Scientist: What surface does the binder cover on this bacterial aspartyl/asparaginyl/proline hydroxylase domain-containing protein?

Colleague: A patch of helices and an adjoining loop, with exposed nonpolar side chains bordered by charged ones. The structures are models, and every verdict on binding is computed from them rather than measured.

Scientist: The target sequence is: MLNFELQEALIDVSEIKNELKINDESWKFDVSRQAKIKVQRETEAIFLRAADRGDASVATEEVHASKDSPLAPLFPNTMHFLSTQAEIRNAELGRALFAKLEPGGQVYSHIDRGSYYACRDRYHLVISSADGSPMVCGDEEAVMREGELWWFDNKKPHEAFNRSSSSRIHLIFDLLPKSDPASQLE

The starting 66-residue minibinder, our first working design, is: SSRERMRELLRRGIRYAERKGYSYEYEHFPDEGVIILLLYDKDGNQLPPFIFLDDGSSPNDLSKLN

This is the structural model for those sequences.
Amino acid sequence: MLNFELQEALIDVSEIKNELKINDESWKFDVSRQAKIKVQRETEAIFLRAADRGDASVATEEVHASKDSPLAPLFPNTMHFLSTQAEIRNAELGRALFAKLEPGGQVYSHIDRGSYYACRDRYHLVISSADGSPMVCGDEEAVMREGELWWFDNKKPHEAFNRSSSSRIHLIFDLLPKSDPASQLE
Amino acid sequence: SSRERMRELLRRGIRYAERKGYSYEYEHFPDEGVIILLLYDKDGNQLPPFIFLDDGSSPNDLSKLN
Repeated sequence: MLNFELQEALIDVSEIKNELKINDESWKFDVSRQAKIKVQRETEAIFLRAADRGDASVATEEVHASKDSPLAPLFPNTMHFLSTQAEIRNAELGRALFAKLEPGGQVYSHIDRGSYYACRDRYHLVISSADGSPMVCGDEEAVMREGELWWFDNKKPHEAFNRSSSSRIHLIFDLLPKSDPASQLE
Repeated sequence: SSRERMRELLRRGIRYAERKGYSYEYEHFPDEGVIILLLYDKDGNQLPPFIFLDDGSSPNDLSKLN
């Protein structure tokens, strides 16, 4: 496939699942009231790393700096996984979140726009997905399964589905390769 | 003041942890208007935390702190 790449399979997500179980109230954290983090309406989110907004007038998708959210200390094993992934790929860790899609839900077709996304690779780790996580990117389809780490081209039209009877939870994070000129400038 | 309310909630949370024999750590995020109170049982296992907001509210059930 051109638009999808399986990075690793059979990742043990049990400690990350346990952190989500312990911190279930984090899905109810009102980020719009507490921080300048936008929440996608078709999903629930736990933001672990968000835009580090120095100037509030700059659009979020143009902000390149990232920082840990107040929720990050609640997820130490998840944060360790993220830093390990950045190190393995010789990359700078950007934004990161848990995204939950309820049964029968859909994230409608869109492109991740803006300079922040233009230079970063987006990854999904499937935390919970009873019947797999079908996704469309461009003219391709893939089914991502629990314990799998995937890359996909979020610069193309893409959409996601939950066709199961259980919640679908992905850990989503962005990496900027240190070999990329954007990571070396500024 | 909302700062006094957050400090009071934190104090109650710490007293709750002490009564239960829990270990605890806390952190204040002034820009986000939140205090996170982390709790651990005597074996060091993480327990459900408290999140205190600057308006005196919480996504947690605070009745345990009475």

What does the binder substitution F29M do?

Colleague: It is predicted to weaken binding sharply. The binder's Phe29, on its first strand, rests against the target's Pro70, and with methionine the binder cannot be placed reliably. A flat ring probably suits proline better than a flexible chain does.

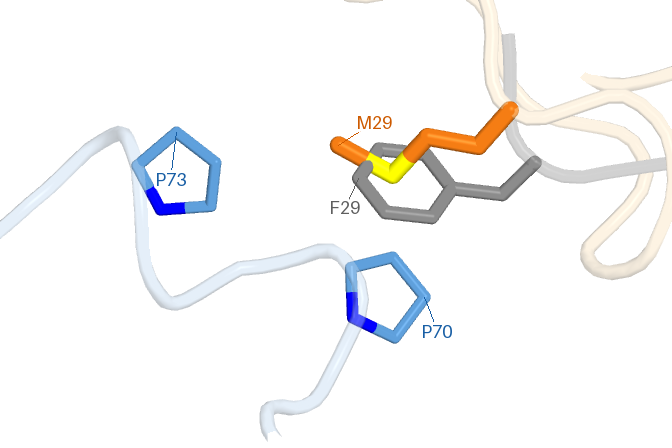
F29M near target Pro70 and Pro73, with the old side chain gray, the new one orange and target residues blue. Dashes in these pictures mark polar contacts in a single prediction; a bond that most other predictions lack is treated as absent in the text.

Scientist: What about I36M/Q46E/L53I/D54I?

Colleague: That scores far below the working design. Originally, binder Ile36 and Gln46 meet target Leu74, while binder Leu53 and Asp54 meet target Arg33. Isoleucine cannot reproduce Asp54's salt bridge, but the new pose is too uncertain to single out a cause.

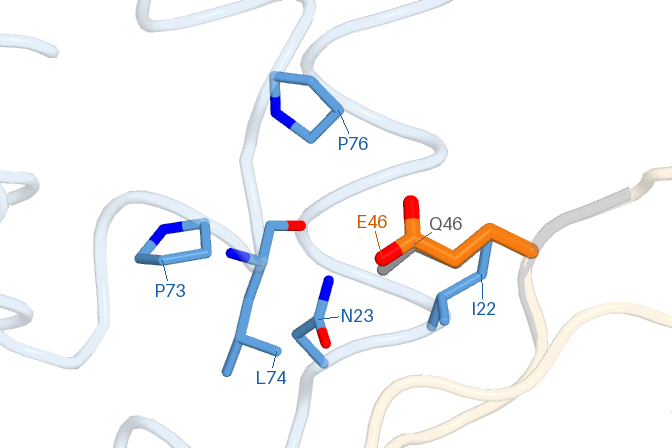
Q46E, overlaid on the earlier pose, near target Ile22, Asn23 and Leu74.

Scientist: And F29I/V34I/L38M/P59F?

Colleague: Predicted binding weakens greatly, with no dependable pose. These positions normally cover the target's Pro70, Phe29, Pro73, Leu74 and Lys28. Losing the ring at binder position 29 could again be enough.

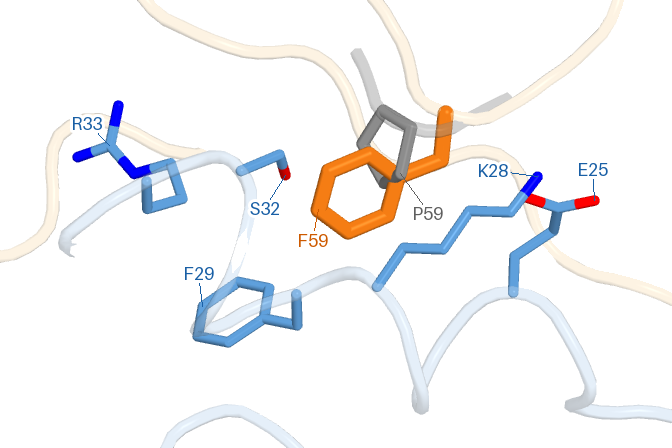
P59F near target Lys28 and Phe29.

Scientist: How does F29L/V34F/Q46L/N60A fare?

Colleague: Far below the working design, and its placement is unresolved. The ring at 29 goes, phenylalanine may crowd the spot where binder Val34 meets target Phe29 and Pro70, and leucine cannot make Gln46's hydrogen bond to the target's Leu74 backbone. Binder Asn60 only grazes the target to begin with.

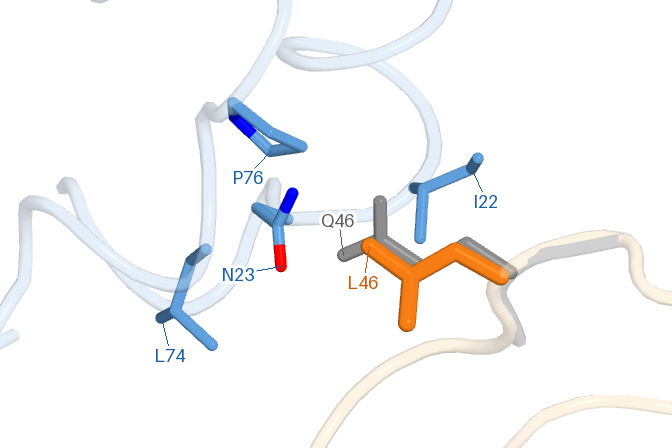
Q46L, overlaid on the earlier pose, near target Ile22 and Leu74.

Scientist: What happens with I36V?

Colleague: It scores about level, so Ile36 stays. On the second strand, valine keeps the contact with target Leu74 and adds Pro70. Binder Ile51 also reaches Leu74, and binder Asn60 hydrogen-bonds to target Glu25, without a net gain. A slightly smaller branched side chain seems tolerated.

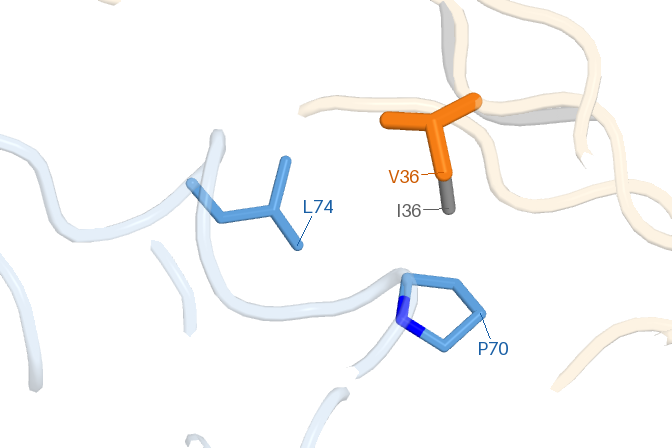
I36V near target Pro70 and Leu74.

Scientist: And E32S/L53F/P59V?

Colleague: That is predicted to weaken binding greatly. Serine gives up binder Glu32's salt bridge to target Lys67, while the other substitutions alter side chains lying against target Arg33 and Lys28. With no trustworthy pose, the cause stays open.

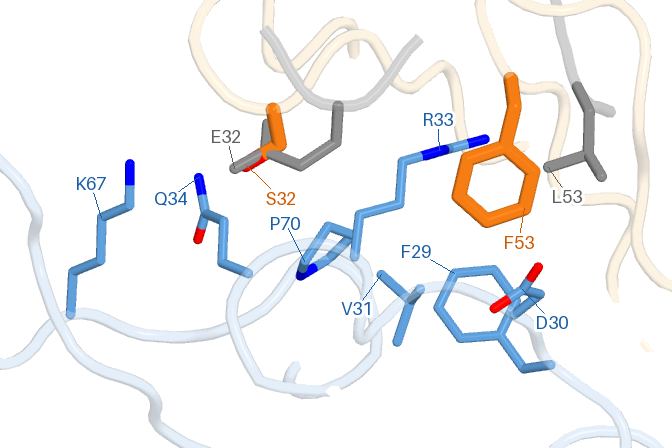
E32S and L53F near target Arg33, Lys67 and Pro70.

Scientist: What about F29T/L38M/P49R?

Colleague: It scores far below the working design and has no clear placement. Besides removing the ring over target Pro70, it changes binder Leu38 and Pro49, which both touch target Leu74. A charge may sit poorly beside that leucine.

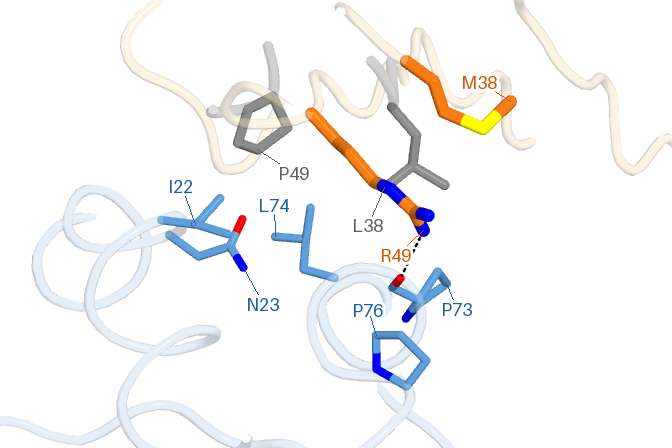
P49R and L38M near target Asn23, Pro73 and Leu74.

Scientist: What does P59L do?

Colleague: It is predicted to strengthen binding, and becomes the working design. In this binder loop, proline touches only target Lys28, whereas leucine also reaches target Phe29. The added nonpolar contact apparently outweighs the loss of binder Asp54's salt bridge to target Arg33.

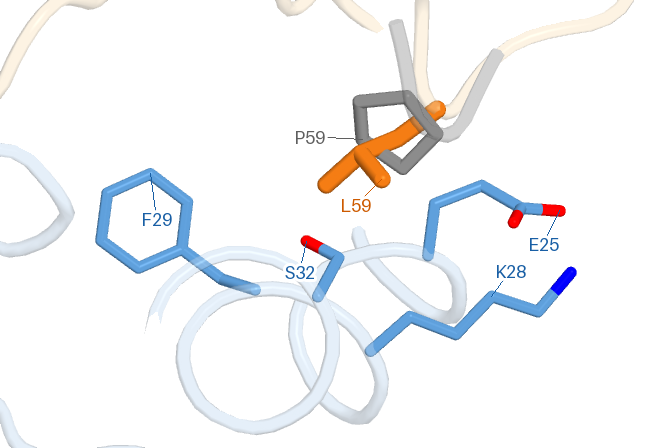
P59L near target Lys28 and Phe29.

Scientist: And M6Q/E18K/F29W/E32D?

Colleague: This scores above the working design, and all four carry forward. Tryptophan extends the binder's coverage from target Pro70 to Ser69 and Pro73, and binder Glu27 now touches Pro73 too. The shorter Asp32 keeps Pro70 but loses the salt bridge to target Lys67 and a backbone hydrogen bond to target Arg33. The helix positions, 6 and 18, make no lasting contact. The broader ring is a plausible cause, though it isn't isolated.

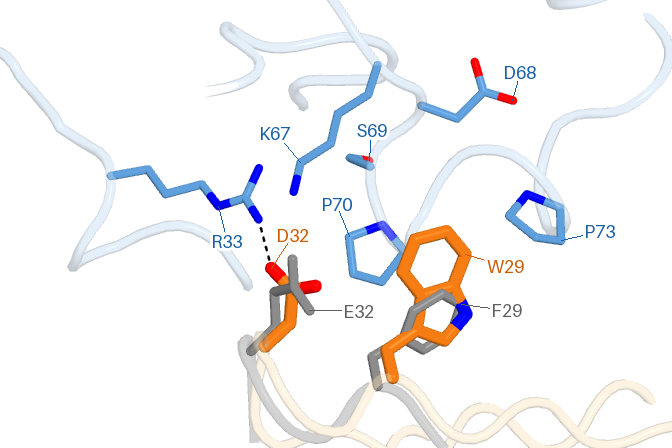
E32D and F29W near target Lys67, Ser69, Pro70 and Pro73.

Scientist: How about E27G/D32E/I36E/Q46N?

Colleague: A large weakening is predicted, with the pose uncertain. Glycine removes the side chain touching target Pro73, and Glu36 puts a charge where isoleucine meets target Leu74. Either could hurt, as could shortening binder Gln46. Glu32 simply restores the starting residue.

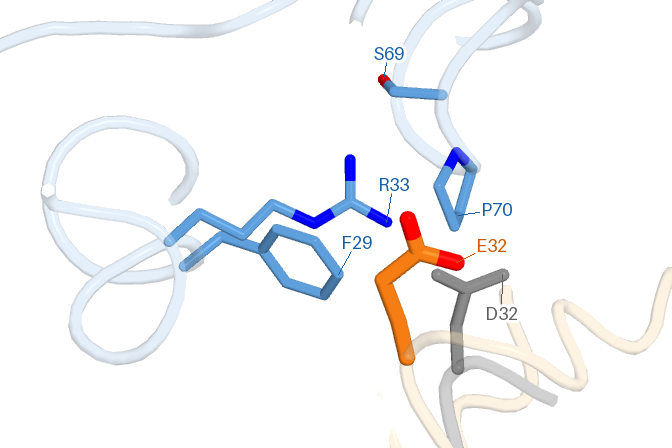
D32E, overlaid on the earlier pose, near target Arg33 and Pro70.

Scientist: And P49E/I51V/L59F?

Colleague: It scores far below the working design, without a credible pose. Binder Pro49 touches target Leu74, while binder Ile51 and Leu59 flank target Phe29. Adding charge beside the leucine and reshaping both flanks may spoil that nonpolar fit.

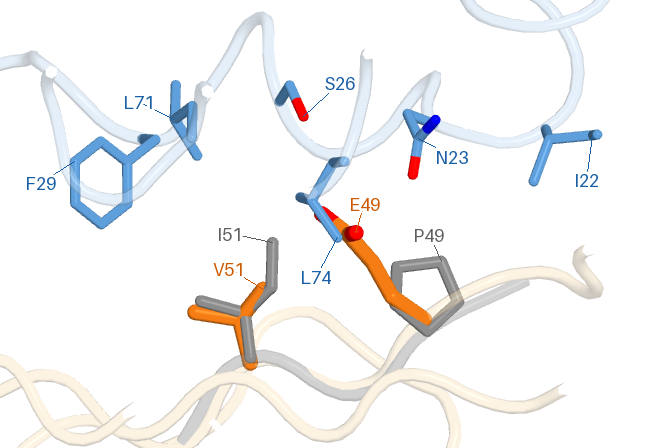
P49E and I51V, overlaid on the earlier pose, near target Phe29 and Leu74.

Scientist: What comes of E27I/D32M/Q46M?

Colleague: Predicted binding weakens sharply. Binder Ile27 keeps target Pro73, and Met32 keeps Pro70 while adding a backbone hydrogen bond to target Arg33. But Met46 trades target Ile22 and the Leu74 hydrogen bond for Pro76. Binder Leu38 leaves Leu74, and Ile36 shifts from it to Pro70. Uncovering that leucine may be the cost.

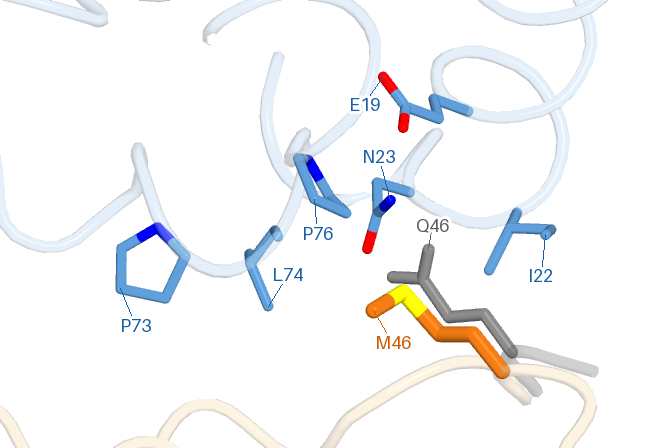
Q46M near target Ile22, Leu74 and Pro76.

Scientist: What about W29F/Q46R/L59P?

Colleague: That scores below the working design. The two reversions give up target Ser69, Pro73 and Phe29 contacts, which probably explains it. Binder Arg46 keeps target Ile22 and hydrogen-bonds to Asn23 instead of the Leu74 backbone, but its own effect is hidden.

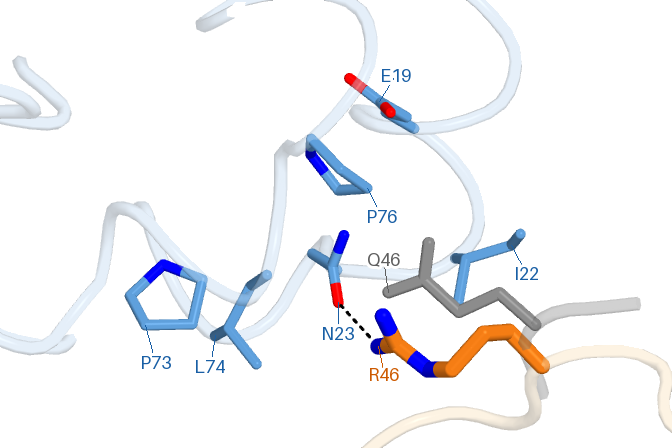
Q46R near target Ile22, Asn23 and Leu74.

Scientist: And E27M/Q46R/I51F?

Colleague: It is predicted to strengthen binding and becomes the working design. On the third strand, Phe51 exchanges isoleucine's contact with target Phe29 for Glu25, Leu71 and Leu74. Binder Met27 keeps target Pro73, and Arg46 again bonds to Asn23. Binder Trp29 retains only Pro70, and Ile36 moves there from Leu74. The new ring may fill space between the target's helices, though the three substitutions share the credit.

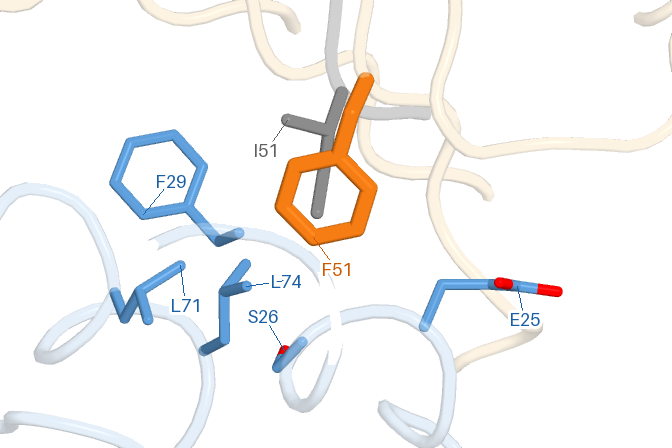
I51F near target Glu25, Leu71 and Leu74.

Scientist: How does W29Y/V34I/F51I compare?

Colleague: It scores far below the working design. Binder Tyr29 keeps target Pro70 and Ile34 gains it, but Ile51 only brushes Leu74 and loses Glu25 and Leu71. Binder Ile36 and Pro49 pick up Leu74 as Leu38 lets go, apparently without making up for the missing ring.

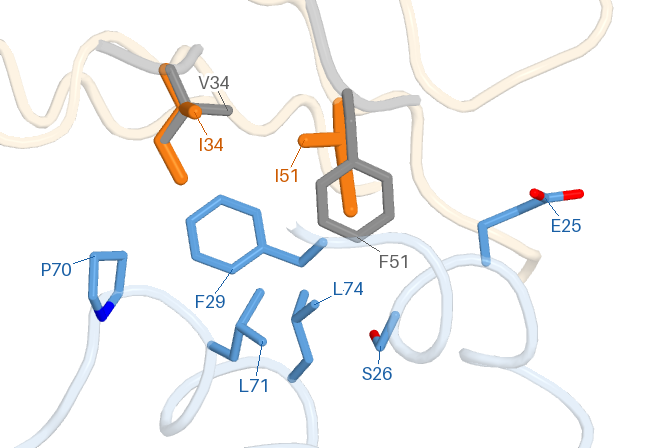
F51I and V34I near target Phe29, Pro70, Leu71 and Leu74.

Scientist: And G33R/L38V/F51L?

Colleague: Binding is predicted to weaken greatly. The binder's new Arg33 finds no stable partner, Val38 scarcely reaches target Leu74, and Leu51 only skims target Phe29 and Leu71. Binder Ile36 and Pro49 again take up Leu74, yet the smaller side chains likely leave the patch underfilled.

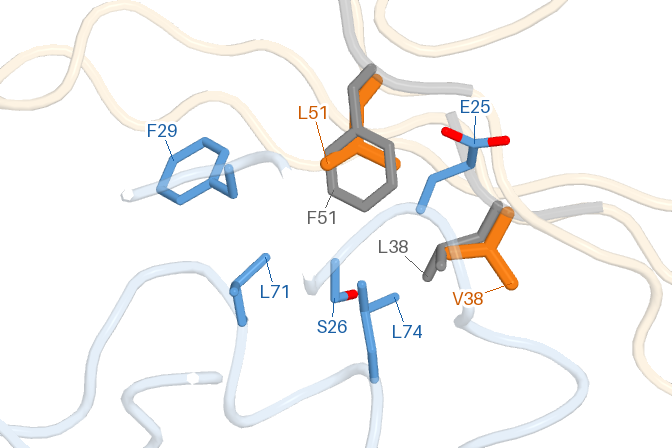
F51L and L38V near target Phe29, Leu71 and Leu74.

Scientist: What about D32Y/F51R/L59N?

Colleague: It scores far below the working design, and the binder's placement is unreliable. Polar side chains replace those covering target Leu71, Leu74 and Phe29, a likely mismatch, while tyrosine adds bulk beside target Pro70.

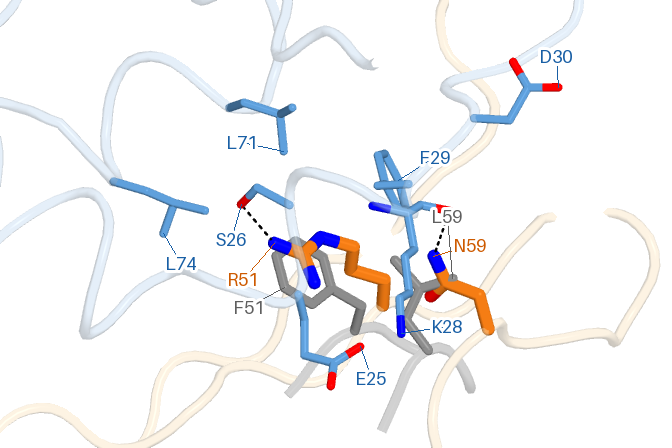
F51R and L59N near target Lys28, Phe29, Leu71 and Leu74.

Scientist: Which design is best overall?

Colleague: The one carrying M6Q/E18K/E27M/F29W/E32D/Q46R/I51F/P59L, which scores far above the start and has a confidently modelled interface. Its sequence is: SSRERQRELLRRGIRYAKRKGYSYEYMHWPDDGVIILLLYDKDGNRLPPFFFLDDGSSLNDLSKLN

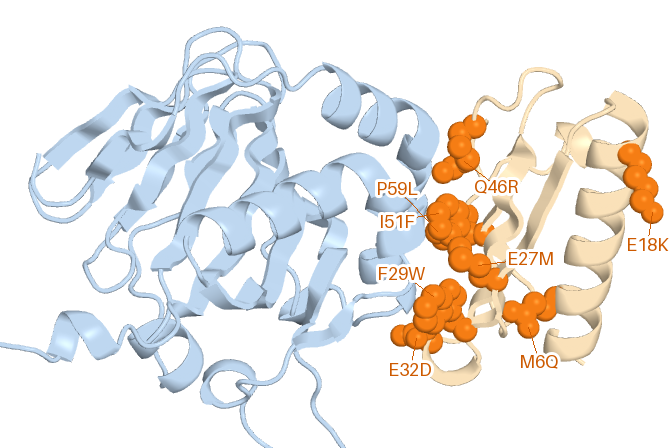
The final complex, with the target pale blue, the binder pale orange and side chains that differ from the start as orange spheres.

Scientist: So what does this target want from a binder?

Colleague: The predictions favor close nonpolar coverage of its Phe29, Pro70, Leu71 and Leu74. On the binder, that means an aromatic ring at 29 over Pro70, tryptophan in the best design, phenylalanine at 51 against Leu71 and Leu74, and leucine at 59 against the target's Lys28 and Phe29. Binder Val34, Leu38 and isoleucine or valine at 36 complete the patch, with Met27 on target Pro73.

Around the edge, binder Arg46 hydrogen-bonds to target Asn23, while Asp54 and the backbone of Asp32 engage target Arg33. The salt bridge to target Lys67 appears dispensable. The predictions argue against losing the ring at 29, shrinking 38 or 51, or putting charge at 36, 49 or 51, although only the first of those warnings rests on a substitution made alone.